# Reading a nanobody interface, one variant at a time

The target is a DUF1617 family protein.

Target sequence: MKKQLKNSEMVVMVQNLRPLLQLRNKIGYIAARNFRMLSTALTEYEAFKHDLINKYGEPDKDESGNETGTISIKVGSPNFKAFCDELAPFNEMEHEVELMTAKYEDTIGCLSGEEILLLDWMLED

Starting nanobody, numbered sequentially rather than by an antibody scheme: QLQLVESGGGLVQAGGSMRLSCAASRNIAIKIMGWHRQAPGKQRELVAKILASRTYYADSVKGRFTISRDNTKNTVYLQMNSLKVEDTAVYYCAARYLFFETDYWGQGTQVTVSS

Co-folded model of the target and the binder:
Amino acid sequence: MKKQLKNSEMVVMVQNLRPLLQLRNKIGYIAARNFRMLSTALTEYEAFKHDLINKYGEPDKDESGNETGTISIKVGSPNFKAFCDELAPFNEMEHEVELMTAKYEDTIGCLSGEEILLLDWMLED
Amino acid sequence: QLQLVESGGGLVQAGGSMRLSCAASRNIAIKIMGWHRQAPGKQRELVAKILASRTYYADSVKGRFTISRDNTKNTVYLQMNSLKVEDTAVYYCAARYLFFETDYWGQGTQVTVSS
């Protein structure tokens, strides 16, 4: 099934798929395939997001003033707003993604009701 | 399980060049691939990383080191030029699946730069 999806939508879909990757059944297989398809589509968006973090972030330092090797942006800072503003248009960019669907009945005994609702986009009768 | 194997390390004179390779047992196209190093008595530090077409370099190596990858060979490279004695370290290849928090590490390869 081919869908047009925004980057922001795909990030949420990936997050909701994450718990299903532990399943050793047909649903786990479908989840892993969809996770790979969504992750592939998100690769350039995530790379751009990392570039923006490097652009607007500052090296983290320990108590002795030594760099820890990570970069972060202080929430509520002007740089955090600039980061969010620059990222926003890319959240709305769409990709055509081919996704695999599962039958609703295959989730019985396997997924919680909350998981079924969050994953409705890959379920069919 | 993802396995990472580094090669290409050894002894080199200051000002010289060396190329490290990291062979991955799994597809690397959607992974954050990187090189870290640990000098004696120091903490492991990020040297370079690559995701898709975008790269990042530590300030200490900018302009001298280049990270690249060949997705068809599942291999990541670190080209090291204008080597300094300070570059002496064990170099580790690292991989992280996109949206996972766990890093996978190679065993490391020693790079020794002599004056």

Nothing here is measured: all structures and effects on binding are a model's predictions.

## 1. F100→Y

In the binder's CDR3, F100 rests against target residues R18, L21 and F35. What happens when F100→Y adds a hydroxyl to its ring?

The modelled interface deteriorates, and the starting design remains the reference for comparison. The variant has no reliable bound pose, but a polar group may be poorly suited to the greasy surface of L21 and F35.

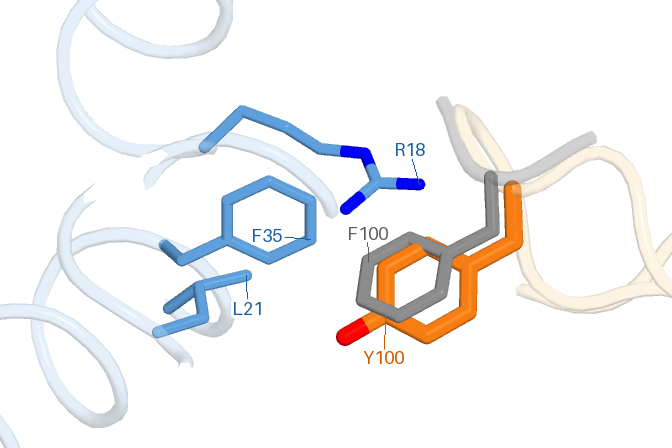
F100→Y, with the old side chain in gray, the new one in orange and target residues R18, L21 and F35 in blue. Only one of the repeated predictions is pictured each time, with dashes for its possible hydrogen bonds; only those that persist from model to model count as bonds in the text.

## 2. L51→V + F100→Q

L51 in CDR2 contacts target T43, E46 and A47, while F100 meets R18, L21 and F35. How does the binder fare with L51→V + F100→Q?

The pair is predicted to impair binding severely and is dropped. The model cannot place this variant with confidence. Valine shortens one nonpolar side chain and glutamine makes the other polar, so either could be responsible.

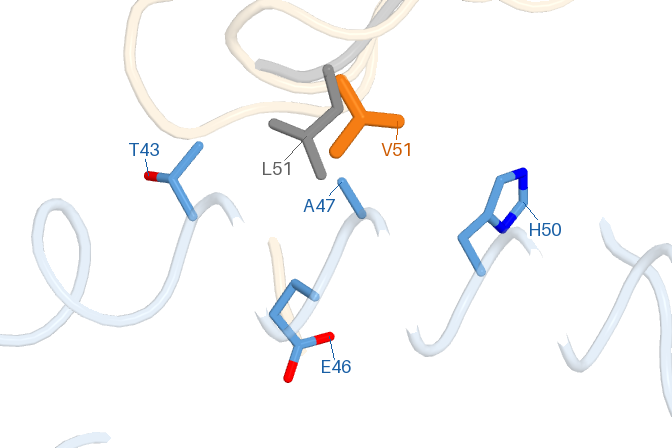
L51→V beside target T43, E46, A47 and H50.

## 3. F99→M + F100→E

F99 in CDR3 lies against target V14, F35, S39, L42 and E46, next to the patch under F100. What does replacing both rings, in F99→M + F100→E, do?

The modelled interface deteriorates sharply, so both phenylalanines stay. No dependable pose emerges. Methionine lacks the ring's rigid shape and glutamate brings charge to a largely nonpolar patch, but their effects cannot be separated.

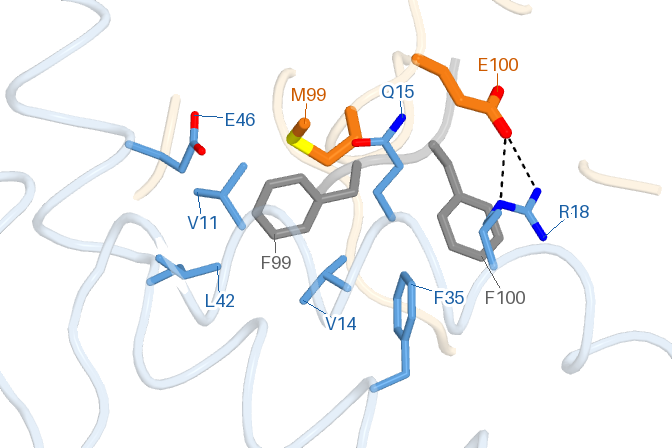
F99→M + F100→E among target V11, V14, Q15, R18, F35, L42 and E46.

## 4. I30→T

I30 in CDR1 touches target S39 and T40. How does the smaller, more polar side chain of I30→T compare?

This mutation is predicted to improve binding, and the variant becomes the reference. T30 contacts T40, though no longer S39 in this model. Threonine keeps a branched shape and may better match these small polar neighbours, although no new hydrogen bond appears.

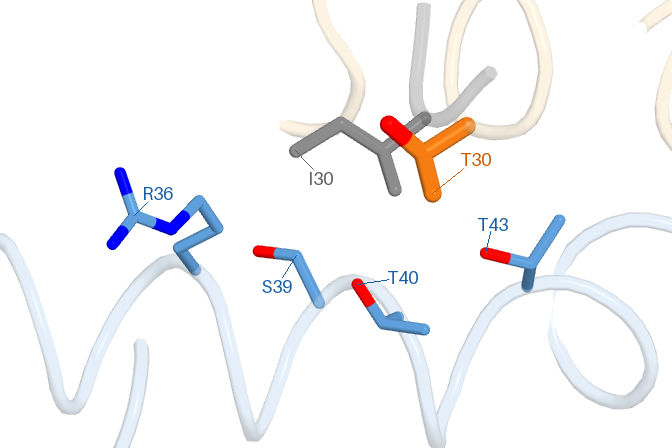
I30→T with target R36, S39, T40 and T43.

## 5. F100→H

Binder F100 still sits against target R18, L21 and F35. What follows from giving it a different aromatic ring with F100→H?

The modelled interface deteriorates, and the reference is unchanged. H100 only grazes R18 and F35, and loses L21. Together with the tyrosine result, this suggests that aromaticity is not enough and that polarity carries a cost here.

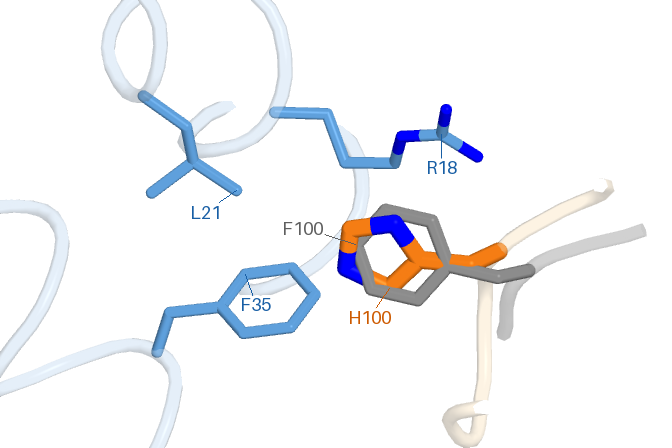
F100→H next to target R18, L21 and F35.

## 6. A58→V + F100→L

A58 in CDR2 has no lasting contact with the target, whereas F100 covers R18, L21 and F35. Where does A58→V + F100→L lead?

The modelled interface improves, and both mutations enter the reference. V58 brushes target E67, and L100 settles against F35. Leucine is nonpolar, unlike the earlier replacements at 100, which suggests that hydrophobicity matters more than a ring. The gain still belongs to the pair.

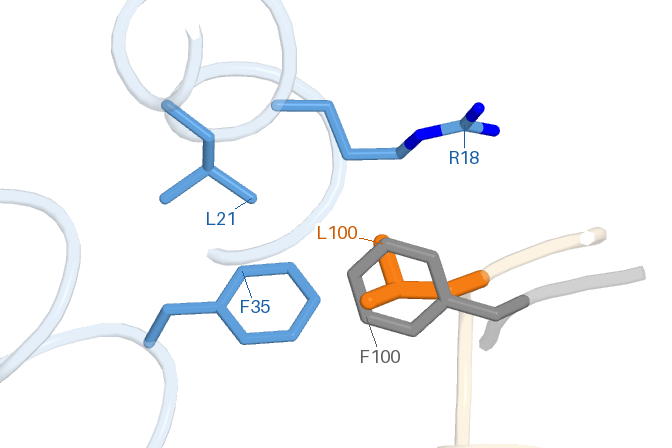
F100→L with target R18, L21 and F35.

## 7. L98→N + E101→Q

In CDR3, L98 leans on target E46, and E101 lightly touches target R18. What if both become amides through L98→N + E101→Q?

A large impairment of binding is predicted, and neither mutation is kept. The binder's placement becomes uncertain. Losing leucine's packing could matter, as could removing a negative charge near the arginine.

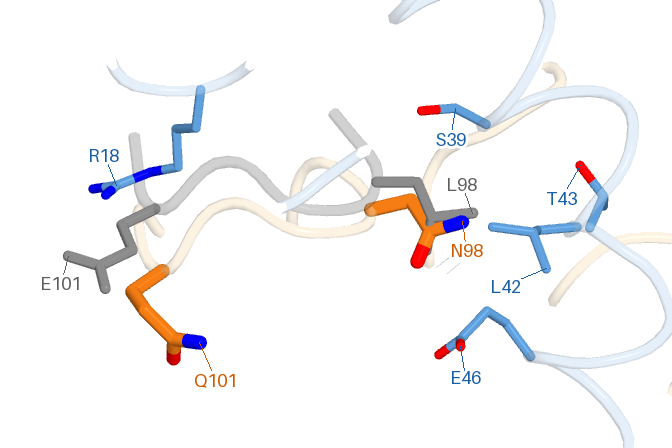
L98→N + E101→Q alongside target R18, S39, L42, T43 and E46.

## 8. L51→H

Binder L51 lies along a target helix at T43, E46 and A47. How does that site respond to L51→H?

The modelled interface deteriorates greatly, so leucine stays. Without a trustworthy pose, the reason is an inference: a flat, polar ring may fit badly where a branched, nonpolar side chain meets the helix.

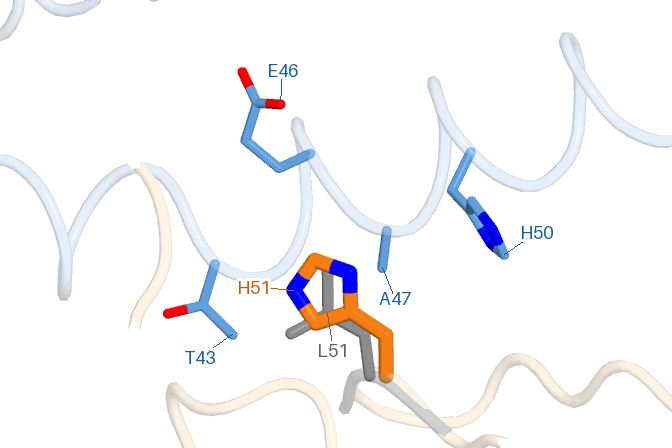
L51→H near target T43, E46, A47 and H50.

## 9. K31→A

K31 in CDR1 makes no consistent contact with the target. Does trimming it with K31→A matter?

The modelled interface improves, and A31 is carried forward. Alanine makes no consistent contact either, but elsewhere binder L98 now reaches target T43. Removing a long, charged side chain may let the loops settle differently; contacts at position 31 do not explain the gain.

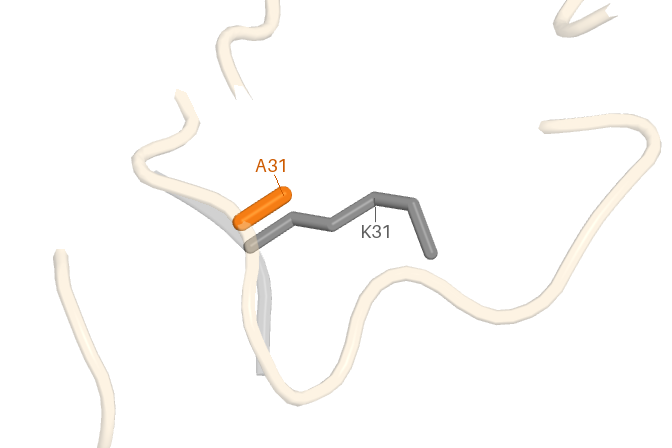
K31→A, with no target residue close enough to be drawn.

## 10. I32→V

I32, also in CDR1, rests on target H50. What is the effect of removing one carbon with I32→V?

Predicted binding is essentially unchanged, and the reference keeps isoleucine. V32 only skims H50, so close packing at this spot appears to contribute little.

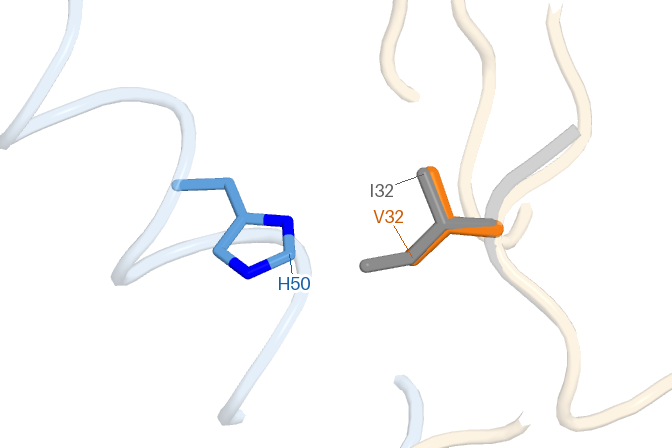
I32→V beside target H50.

## 11. T30→D + F99→Y

In the current reference, T30 touches target S39 and T40, and F99 contacts V14, F35, S39, L42 and E46. What comes of T30→D + F99→Y?

The combination is predicted to impair binding and is set aside. D30 trades its packing for a salt bridge with target R36, while Y99 keeps the ring's contacts and hydrogen-bonds to E46. New polar bonds may not repay the cost of shedding water, though either mutation could cause the loss.

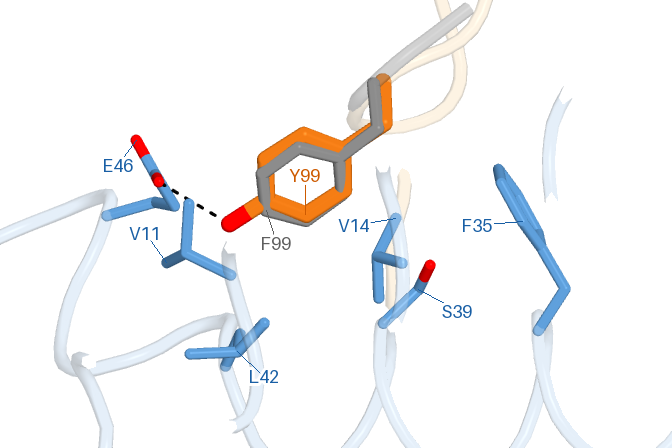
F99→Y among target V11, V14, F35, S39, L42 and E46.

## 12. T55→S

T55 in CDR2 makes only glancing contact with target D51 and N54. What changes when T55→S removes its methyl group?

The modelled interface holds about level, and threonine is retained. S55 still grazes D51, consistent with a peripheral position where the methyl adds little.

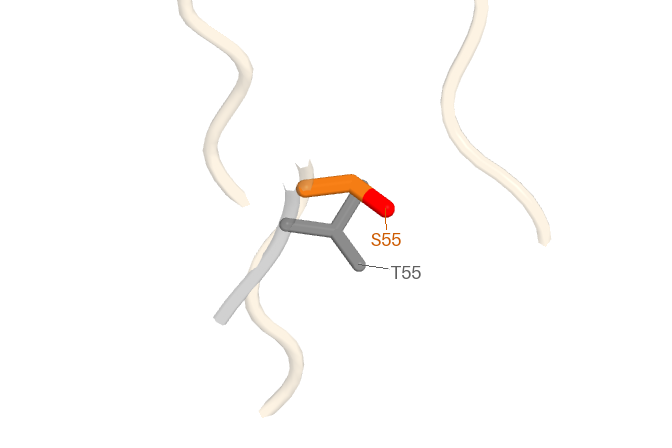
T55→S, with no target residue near enough to appear.

## 13. F99→E

The binder's F99 ring is surrounded by target V14, F35, S39, L42 and E46. How does a carboxylate fare there with F99→E?

This mutation is predicted to impair binding strongly and is discarded. The model finds no convincing bound arrangement. Glutamate would probably give up hydrophobic packing while placing a negative charge near E46.

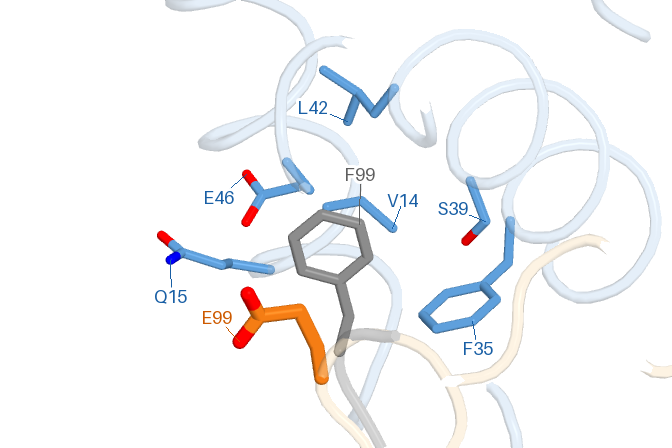
F99→E laid onto the reference's pose, with target V14, Q15, F35, S39, L42 and E46.

## 14. R54→I + V58→A

R54 in CDR2 contacts target A47, F48 and D51, forming a salt bridge with D51, while V58 brushes E67. What results from R54→I + V58→A?

The modelled interface improves, making this variant the reference. I54 lies against A47 and D51 without the salt bridge, and A58 sits against E67. Elsewhere, binder E45 gains contact with target N66, binder L46 forms a backbone-to-backbone hydrogen bond with target E67, and binder L51 reaches target H50. The smaller side chains may let the framework approach the target's loop, but neither mutation can be credited alone.

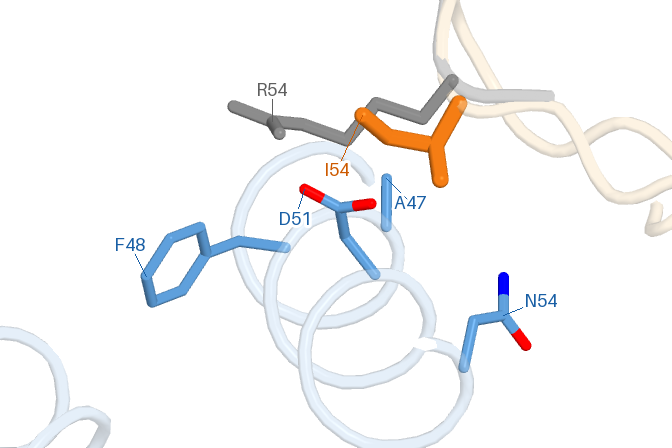
R54→I with target A47, F48, D51 and N54.

## 15. T30→G + I54→R

Binder T30 touches target T40, and I54 meets A47 and D51. How does T30→G + I54→R, removing one side chain and restoring the arginine, turn out?

The modelled interface deteriorates markedly, and the reference stands. G30 just grazes target T43. R54 regains F48 and the D51 salt bridge, yet binder E45 loses target N66, and L46 loses both its hydrogen bond to E67 and its contact with G69. Arginine may hold the framework away from that loop, although glycine could also loosen CDR1.

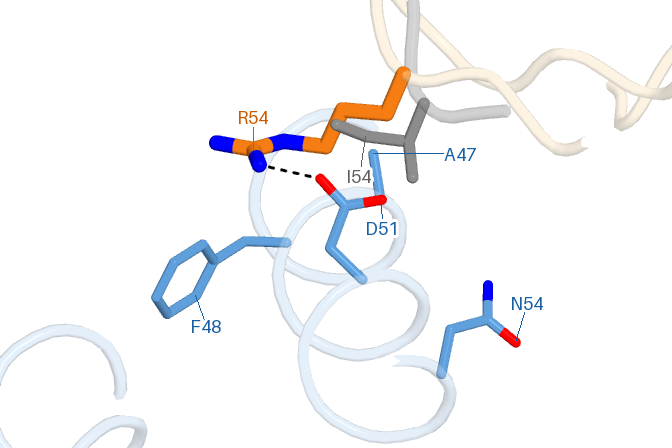
I54→R beside target A47, F48, D51 and N54.

## 16. F99→N

Binder F99 continues to contact target V14, F35, S39, L42 and E46. What does a small, neutral amide do here in F99→N?

A severe impairment of binding is predicted, so phenylalanine remains. No reliable pose is found. Since uncharged asparagine fares badly, as glutamate does, the likely common cause is the loss of a large hydrophobic side chain.

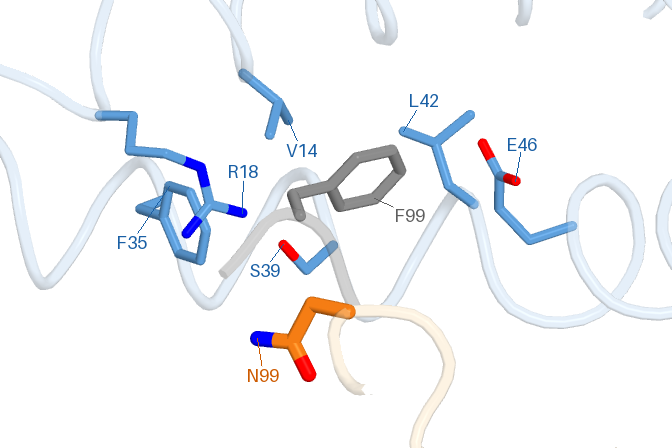
F99→N among target V14, R18, F35, S39, L42 and E46.

## What this target wants from a binder

The best design is variant 14, whose modelled interface is confident and greatly improved over the start. It carries I30→T + K31→A + R54→I + F100→L, with position 58 back at alanine.

Final sequence: QLQLVESGGGLVQAGGSMRLSCAASRNIATAIMGWHRQAPGKQRELVAKILASITYYADSVKGRFTISRDNTKNTVYLQMNSLKVEDTAVYYCAARYLFLETDYWGQGTQVTVSS

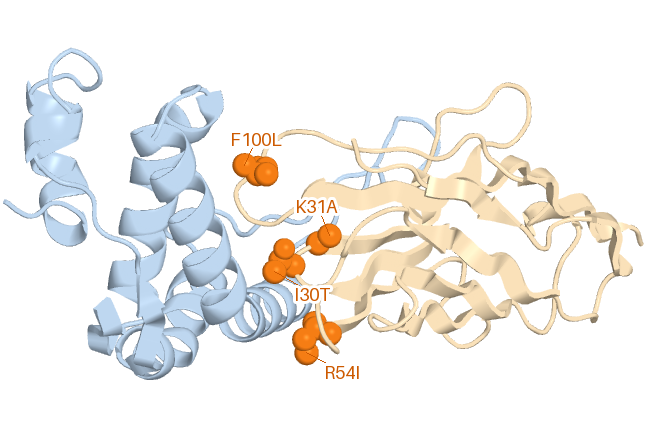
The final complex, with the target in pale blue, the binder in pale orange and side chains that differ from the start as orange spheres.

The predictions favor a hydrophobic CDR3 against the target's helices. F99 fills the site around target V14, F35 and L42, flanked by L98 on T43 and E46 and by a nonpolar residue at 100 on F35. Binder E101 adds a salt bridge with target R18, though its separate value is untested.

In CDR2, they favor leucine at 51 and the combination of I54 and A58. This arrangement accompanies contacts from binder E45, L46, K49, Y56 and D59 to the target loop around N66, E67 and G69, although D59 also brings a like charge close to E67. In CDR1, threonine at 30 and alanine at 31 are preferred. Positions 32 and 55 tolerate a small trim.

The predictions argue against polar or charged replacements at 99 and 100, and against histidine at 51. They also favor preserving packing and the framework's reach to the target loop over adding a salt bridge, since the variants that introduce one at 30 or 54 both fare worse.